Mutating a minibinder against an Actinomycetes DUF4240 domain-containing protein

Target, the DUF4240 domain-containing protein (possibly one domain of it): MTDDGRRDLARMRASARVWPELRCEPGPDAGFPEDVNFERRAEVLRALQHDRRPGDLELVRWLLAQEVAQCRRSWGLAEETQLAGYLLAEYRQVEDVWLQWDLKSANFDTQCGYDGLYLVAAGVTATIEFVRASEHADRDAVLAYLHNADGVPEWSEPELAAWFAARREWFPATPG

Starting binder: MTKGEKLAKKLKKHYDFQKKKNNKPPNEEIEEIIELIENAEDDEEVEDIAEEHFKGAFPGTYKAVKEFLK

Predicted structure:
Amino acid sequence: MTDDGRRDLARMRASARVWPELRCEPGPDAGFPEDVNFERRAEVLRALQHDRRPGDLELVRWLLAQEVAQCRRSWGLAEETQLAGYLLAEYRQVEDVWLQWDLKSANFDTQCGYDGLYLVAAGVTATIEFVRASEHADRDAVLAYLHNADGVPEWSEPELAAWFAARREWFPATPG
Amino acid sequence: MTKGEKLAKKLKKHYDFQKKKNNKPPNEEIEEIIELIENAEDDEEVEDIAEEHFKGAFPGTYKAVKEFLK
């Protein structure tokens, strides 16, 4: 985490008009992700890791949406992309299942390696009930994904709790 | 089916989904790696293929392969 990341975070908290400065933006860099602002957003995400606040929900949603756009233009899953998903997961909002699904399905590597438990961060039962009641275009795909071959939920509430404990160790709030 | 054949089937489903949903162009590198995994003789060969070909460019997939083999 750098002073530039902390400075950008402070600016973004102060005004949403700053956010487009860090948007996913195409670049001509052959062999690398097509996003000139990827590193700059990564620094903001690392600053948020160590100073996340209740008021940051919409900012974290916006940052993860930029990671989705980046992943759709590339083939890989970066550590800071997973960090963005984790930061959002800690807010425990059922409606964020759709943004988490957008990331999970964004490219080959996210589909293979982005944890399905991100989708049920608000609770396994709560998320399934929310998805079942929704009119979202991805409703049926997500509902099917959340169940195993026997038609029961793929994950349990204890598995979700253990997953959060592991994610908190991997992305600790305290530096170091 | 061998673990290599099972894994290749899963990876191919994900690869095909990406081509359909996100209109991704064919990626011959991924196709060739999936074929190598399908034809692997044992779990050790599957892990070696994944380490050589996924670890650098597709680290999420590399992680998923290692978890599958446990």

Every structure and effect described here comes from computational prediction, not measurement.

1. Binder Q18 hydrogen-bonds to target S105, N107 and Q111, while binder E47 has no steady contact. What do the mutations Q18->W and E47->Y do? Result: Computed binding goes down. W18 lies against target W75, N107, F108 and Q111, and Y47 stays unengaged. Lost hydrogen bonds may be the cost, though neither mutation is isolated.

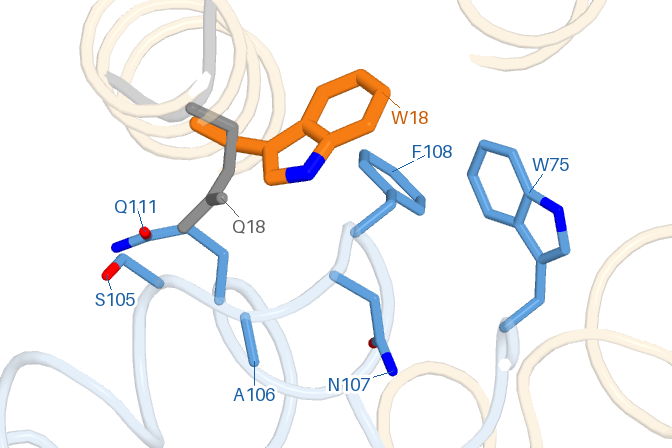
Q18->W near target W75, N107, F108 and Q111, with the old binder overlaid on the new pose (old side chain gray, new orange, target residues blue). These views use one predicted model apiece and draw its polar contacts as dashes; a bond that most other predictions lack is treated as absent in the text.

2. What if the same glutamine is shortened, with Q18->N? Result: The mutation is predicted to improve binding, and this design becomes the current lead. N18 hydrogen-bonds to the target backbone at S105, N107 and F108, suggesting that the shorter amide fits this stretch well.

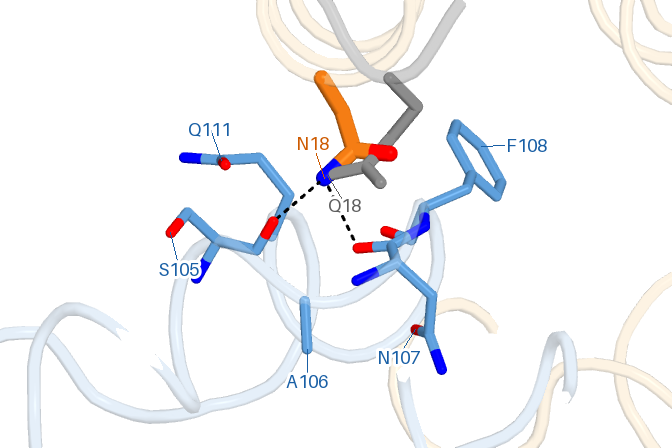
Q18->N beside target S105, N107, F108 and Q111.

3. Binder K24 rests on target W75, and binder F54 grazes target F108. How do K24->F and F54->Y fare? Result: The design ranks far worse than the current lead. F24 meets target R72 and N107 instead of W75, while Y54 remains marginal. These modest changes do not readily explain so large a drop.

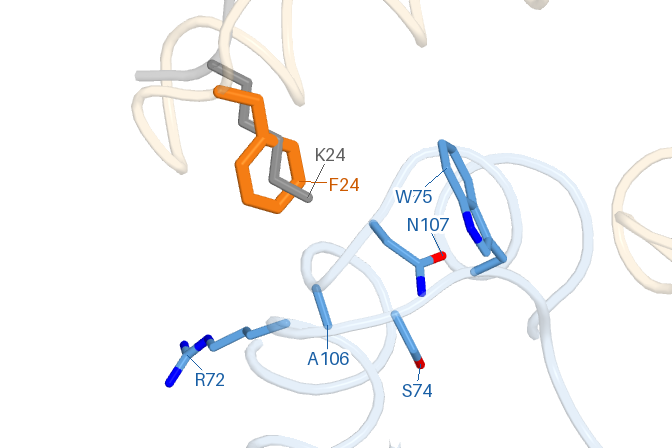
K24->F near target R72, W75 and N107.

4. With binder K24 on target W75 and binder A64 just brushing target C112, what follows from K24->R and A64->E? Result: The pair is predicted to be neutral and is not kept. R24 retains W75 and hydrogen-bonds to the backbone of target S74, and E64 sits against C112. Packing lost elsewhere may offset these gains.

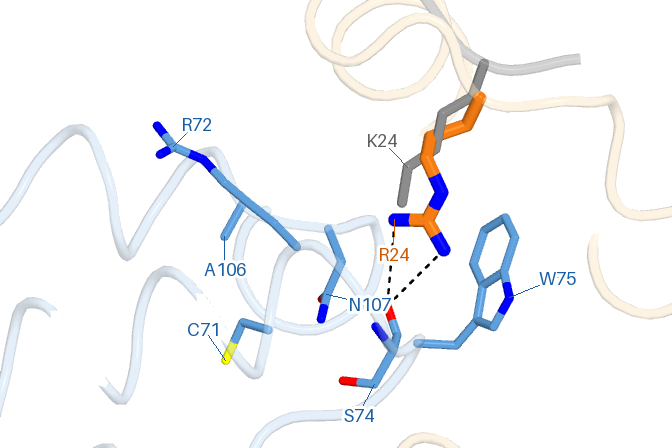
K24->R near target S74 and W75.

5. Binder H14 lies against target Q111 and C112, and binder K24 against target W75. What about H14->D with K24->M? Result: Computed binding goes up, and both mutations join N18 in the current lead. D14 forms a salt bridge with target K104 and hydrogen bonds with target Q111 and Y145, while binder K13 now reaches target Y145 and H147. M24 has no steady contact, so the carboxylate's polar network is the likelier cause, though this step cannot separate the two.

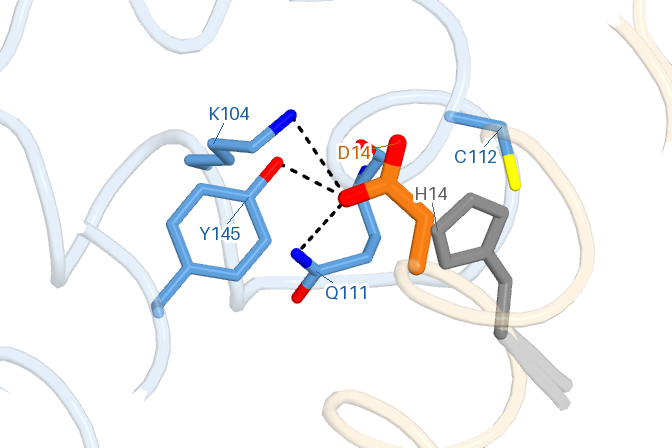
H14->D among target K104, Q111, C112 and Y145.

6. Binder D14 holds that network, and binder N18 hydrogen-bonds to target S105 and Q111. What happens with D14->H and N18->L? Result: The predicted effect is strongly negative. H14 still bonds to Q111 but loses target K104 and Y145, and L18 offers only packing. Giving up polar contacts at both positions probably explains the fall.

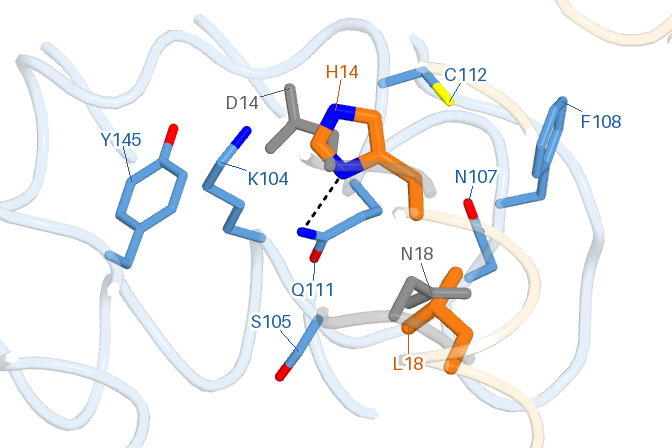
D14->H and N18->L near target K104, S105, Q111 and Y145.

7. Binder K13 bonds to the target backbone at Y145 and H147 and pairs with target E154. Does K13->T matter? Result: Computed binding hardly moves, and the current lead stands. T13 has no lasting contact and binder D14 loses polar bonds, but binder F17 and N18 gain contacts that may compensate.

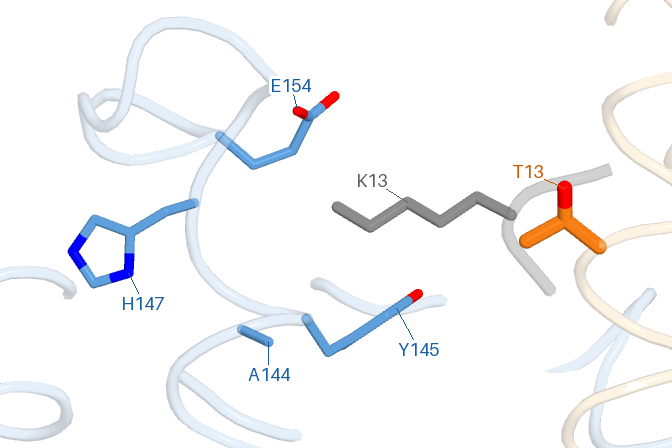
K13->T near target Y145, H147 and E154.

8. Binder N18 hydrogen-bonds to target S105 and Q111. How does N18->W compare? Result: It ranks about the same, so N18 stays. W18 spreads over target A106, N107, F108 and Q111, perhaps replacing hydrogen bonds with broad packing. The contrast with step 1 could reflect the different surrounding residues or the second mutation there.

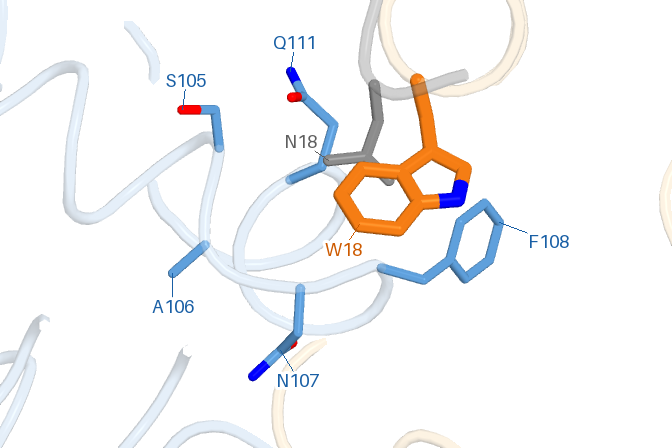
N18->W beside target A106, N107, F108 and Q111.

9. Binder Y15 leans on target F108. What does removing its hydroxyl, with Y15->F, do? Result: The mutation is predicted to impair binding. F15 still meets F108, so the direct contact offers no explanation. Neighbouring binder D14 loses some contacts with target Q111 and Y145, which hints at an indirect effect.

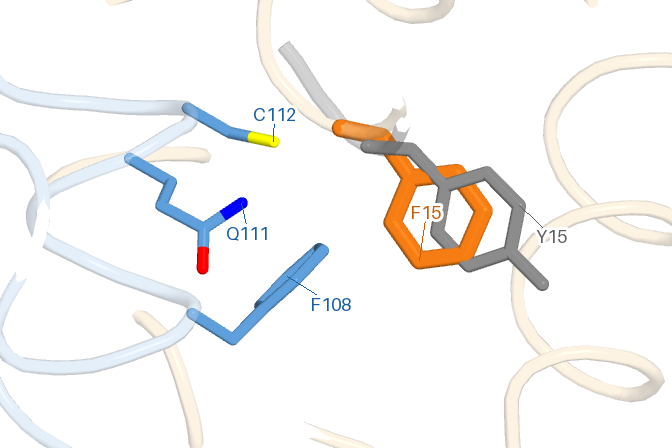
Y15->F near target F108, Q111 and C112.

10. Binder K21 touches target S105 and pairs with target D138; binder E67 pairs with target R167, close to the target's like-charged D115. What comes of K21->R and E67->Q? Result: Computed binding goes down sharply. R21 keeps both partners, whereas Q67 exchanges its salt bridge for contact with target W170, and binder N18 loses its hydrogen bonds. Either loss could contribute.

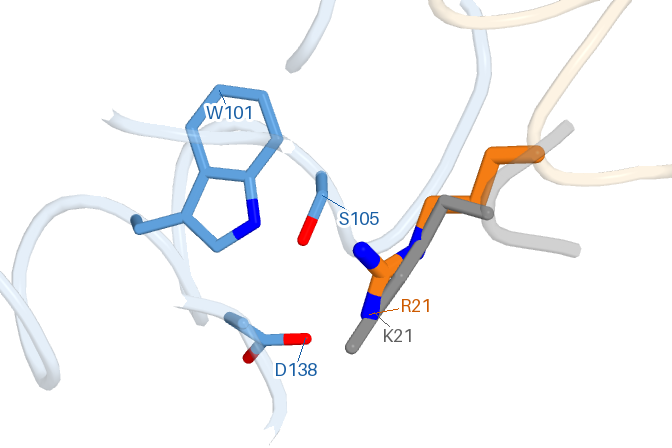
K21->R near target S105 and D138.

11. Binder K63 forms a salt bridge with target E79. What is the effect of K63->Y? Result: The mutation is predicted to be neutral and is not carried forward. Y63 finds no steady partner, suggesting that the bridge adds little, as is common when water competes for the charges.

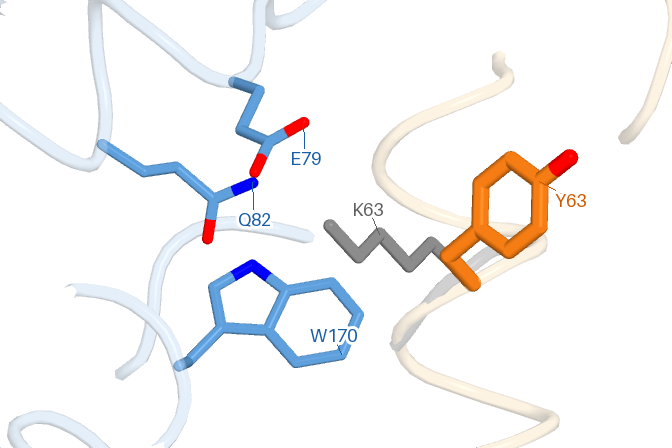
K63->Y near target E79, Q82 and W170.

12. Binder G60 and T61 both hydrogen-bond to target D109, and T61 also touches target C112. How do G60->A and T61->E rank? Result: Far worse than the current lead. A60 touches target L77, but the bonds to D109 vanish and E61 puts its negative charge beside that aspartate. Repulsion and lost bonding are plausible causes.

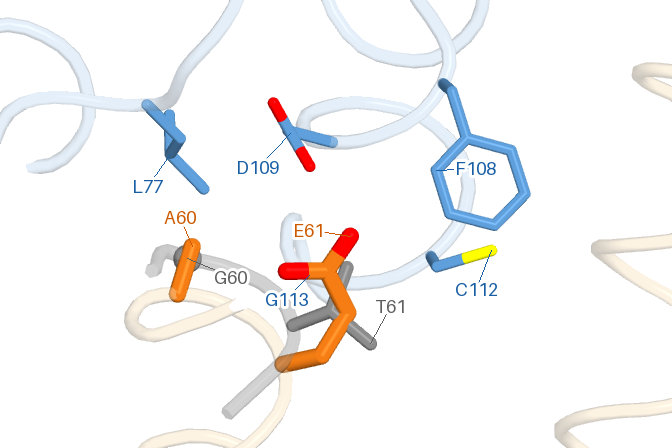
G60->A and T61->E near target L77, D109 and C112.

13. Binder N22 bonds to the backbone of target S105, and binder F58 nestles against target W75, F108 and D109. What do N22->S and F58->E bring? Result: The pair is predicted to be strongly deleterious. S22 bonds to target Q111 instead, and E58 loses W75. A carboxylate probably suits this aromatic, partly acidic patch poorly, though S22 may share the blame.

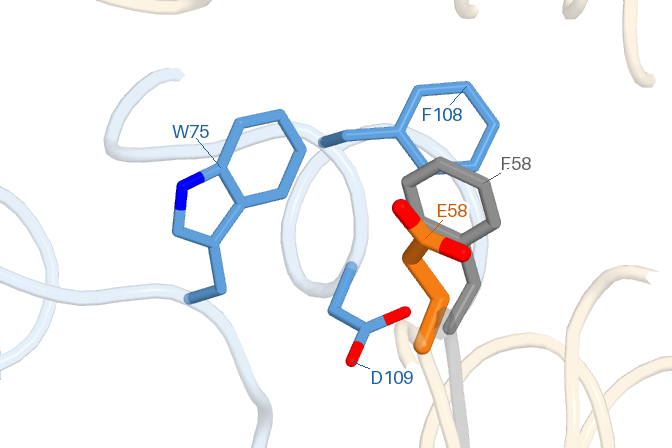
F58->E beside target W75, F108 and D109.

14. Binder F58 covers that patch, and binder T61 engages target D109 and C112. What about F58->Y with T61->S? Result: The predicted effect is large and negative. Y58 keeps the same partners, and S61 still bonds to D109 but no longer touches C112. Threonine's methyl group may therefore supply important packing.

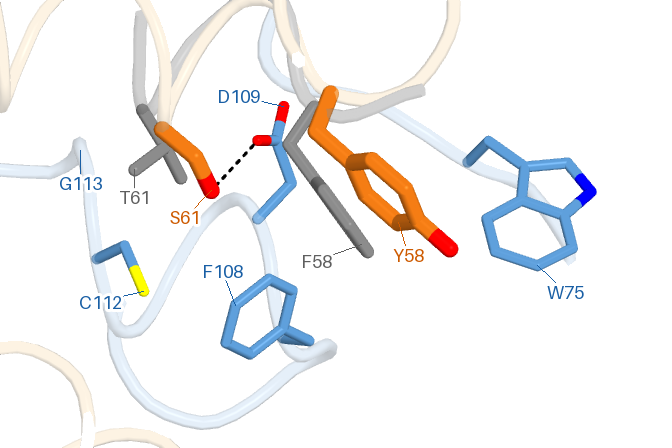
F58->Y and T61->S near target W75, F108, D109 and C112.

15. Suppose F58->Y, on the same patch, comes instead with K63->N, replacing the lysine paired with target E79? Result: The design ranks about level with the current lead, which stays. Y58 contacts target F108 and D109 but not W75, and N63 is unengaged. Tyrosine seems tolerable here, pointing to T61->S as the likelier problem in step 14.

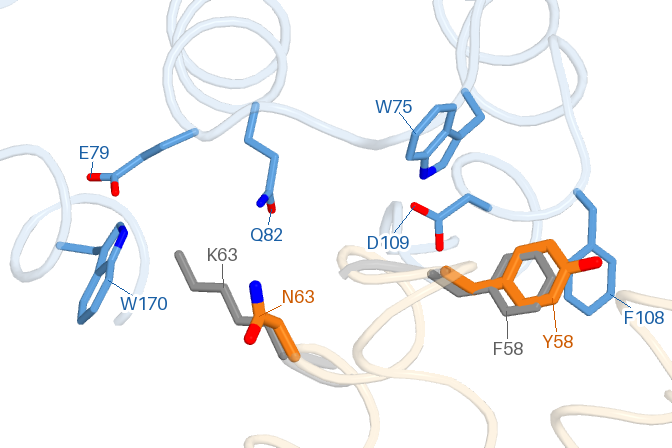
F58->Y and K63->N near target W75, E79, F108 and D109.

16. Binder F58 meets target W75, F108 and D109, and binder A64 touches target G113. Where do F58->M and A64->P lead? Result: Computed binding goes down steeply. The binder cannot be placed reliably, so there are no contacts to interpret. Proline may disrupt the binder's fourth helix, and losing the aromatic ring could add to the damage.

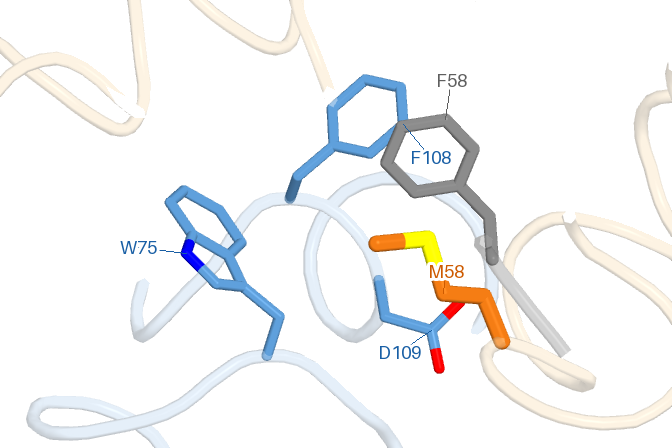
F58->M with target W75, F108 and D109.

17. Binder L11 rests against target C112. Does L11->I change anything? Result: The predicted effect is negligible, and L11 is retained. I11 only skims C112, so close packing here appears dispensable.

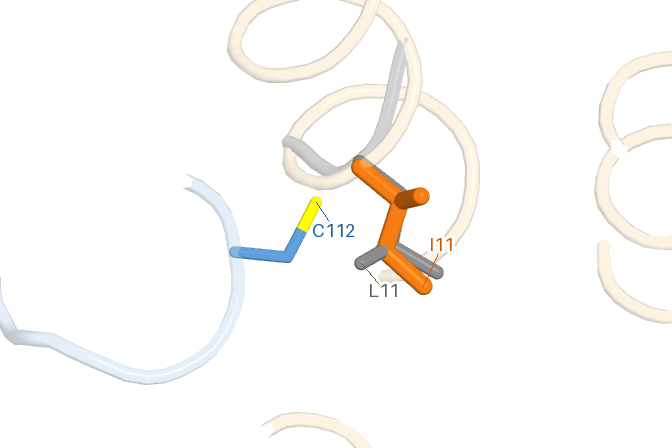
L11->I near target C112.

18. Binder D14 bonds to target K104, Q111 and Y145, while binder F17 sits among target W101, A141, A144 and Y145. What follows from D14->S and F17->K? Result: The pair is predicted to impair binding severely. The binder shifts, leaving S14 on target F108 and K17 scarcely reaching Q111. Removing a salt bridge while offering a charge to a hydrophobic patch probably unseats the binder's first helix.

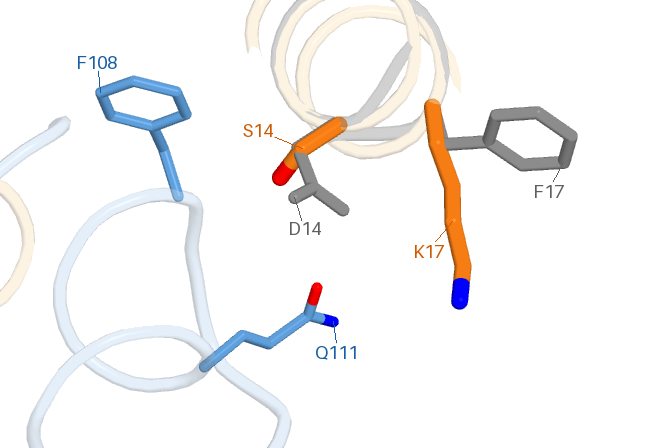
D14->S and F17->K near target F108 and Q111, with the old binder overlaid on the new pose.

The best design overall comes from step 5 and carries H14->D, Q18->N and K24->M. It ranks far better than the start, and its interface is predicted with confidence.

Final binder: MTKGEKLAKKLKKDYDFNKKKNNMPPNEEIEEIIELIENAEDDEEVEDIAEEHFKGAFPGTYKAVKEFLK

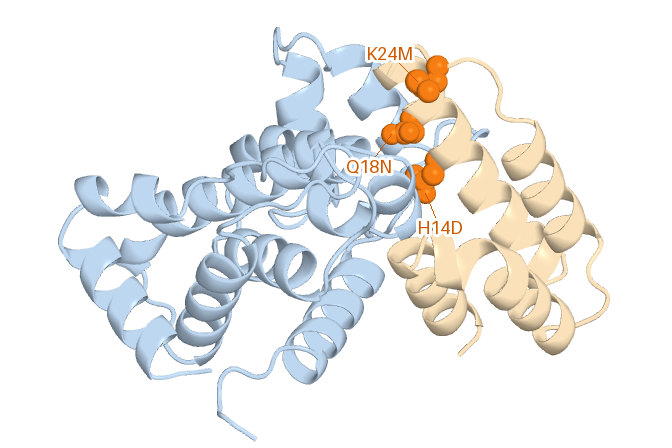
The final complex, with the target pale blue, the binder pale orange and side chains that differ from the start as orange spheres.

The predictions favor a binder that holds this target in two regions. On the binder's first helix, they favor aspartate at 14 facing target K104, Q111 and Y145, tyrosine at 15 against target F108, and probably an aromatic ring at 17. At 18, asparagine ranks above glutamine, and tryptophan is tolerated in the best design. In the second region, they favor an aromatic residue at binder position 58, with G60 and T61 bonding to target D109 and the threonine also reaching target C112.

Binder positions 11, 13 and 63 tolerate the substitutions tried. The changes to avoid, inferred largely from paired mutations, are acidic residues at binder 58 or 61, serine at 61, lysine at 17, proline at 64, and loss of the carboxylate at 14 or possibly at 67.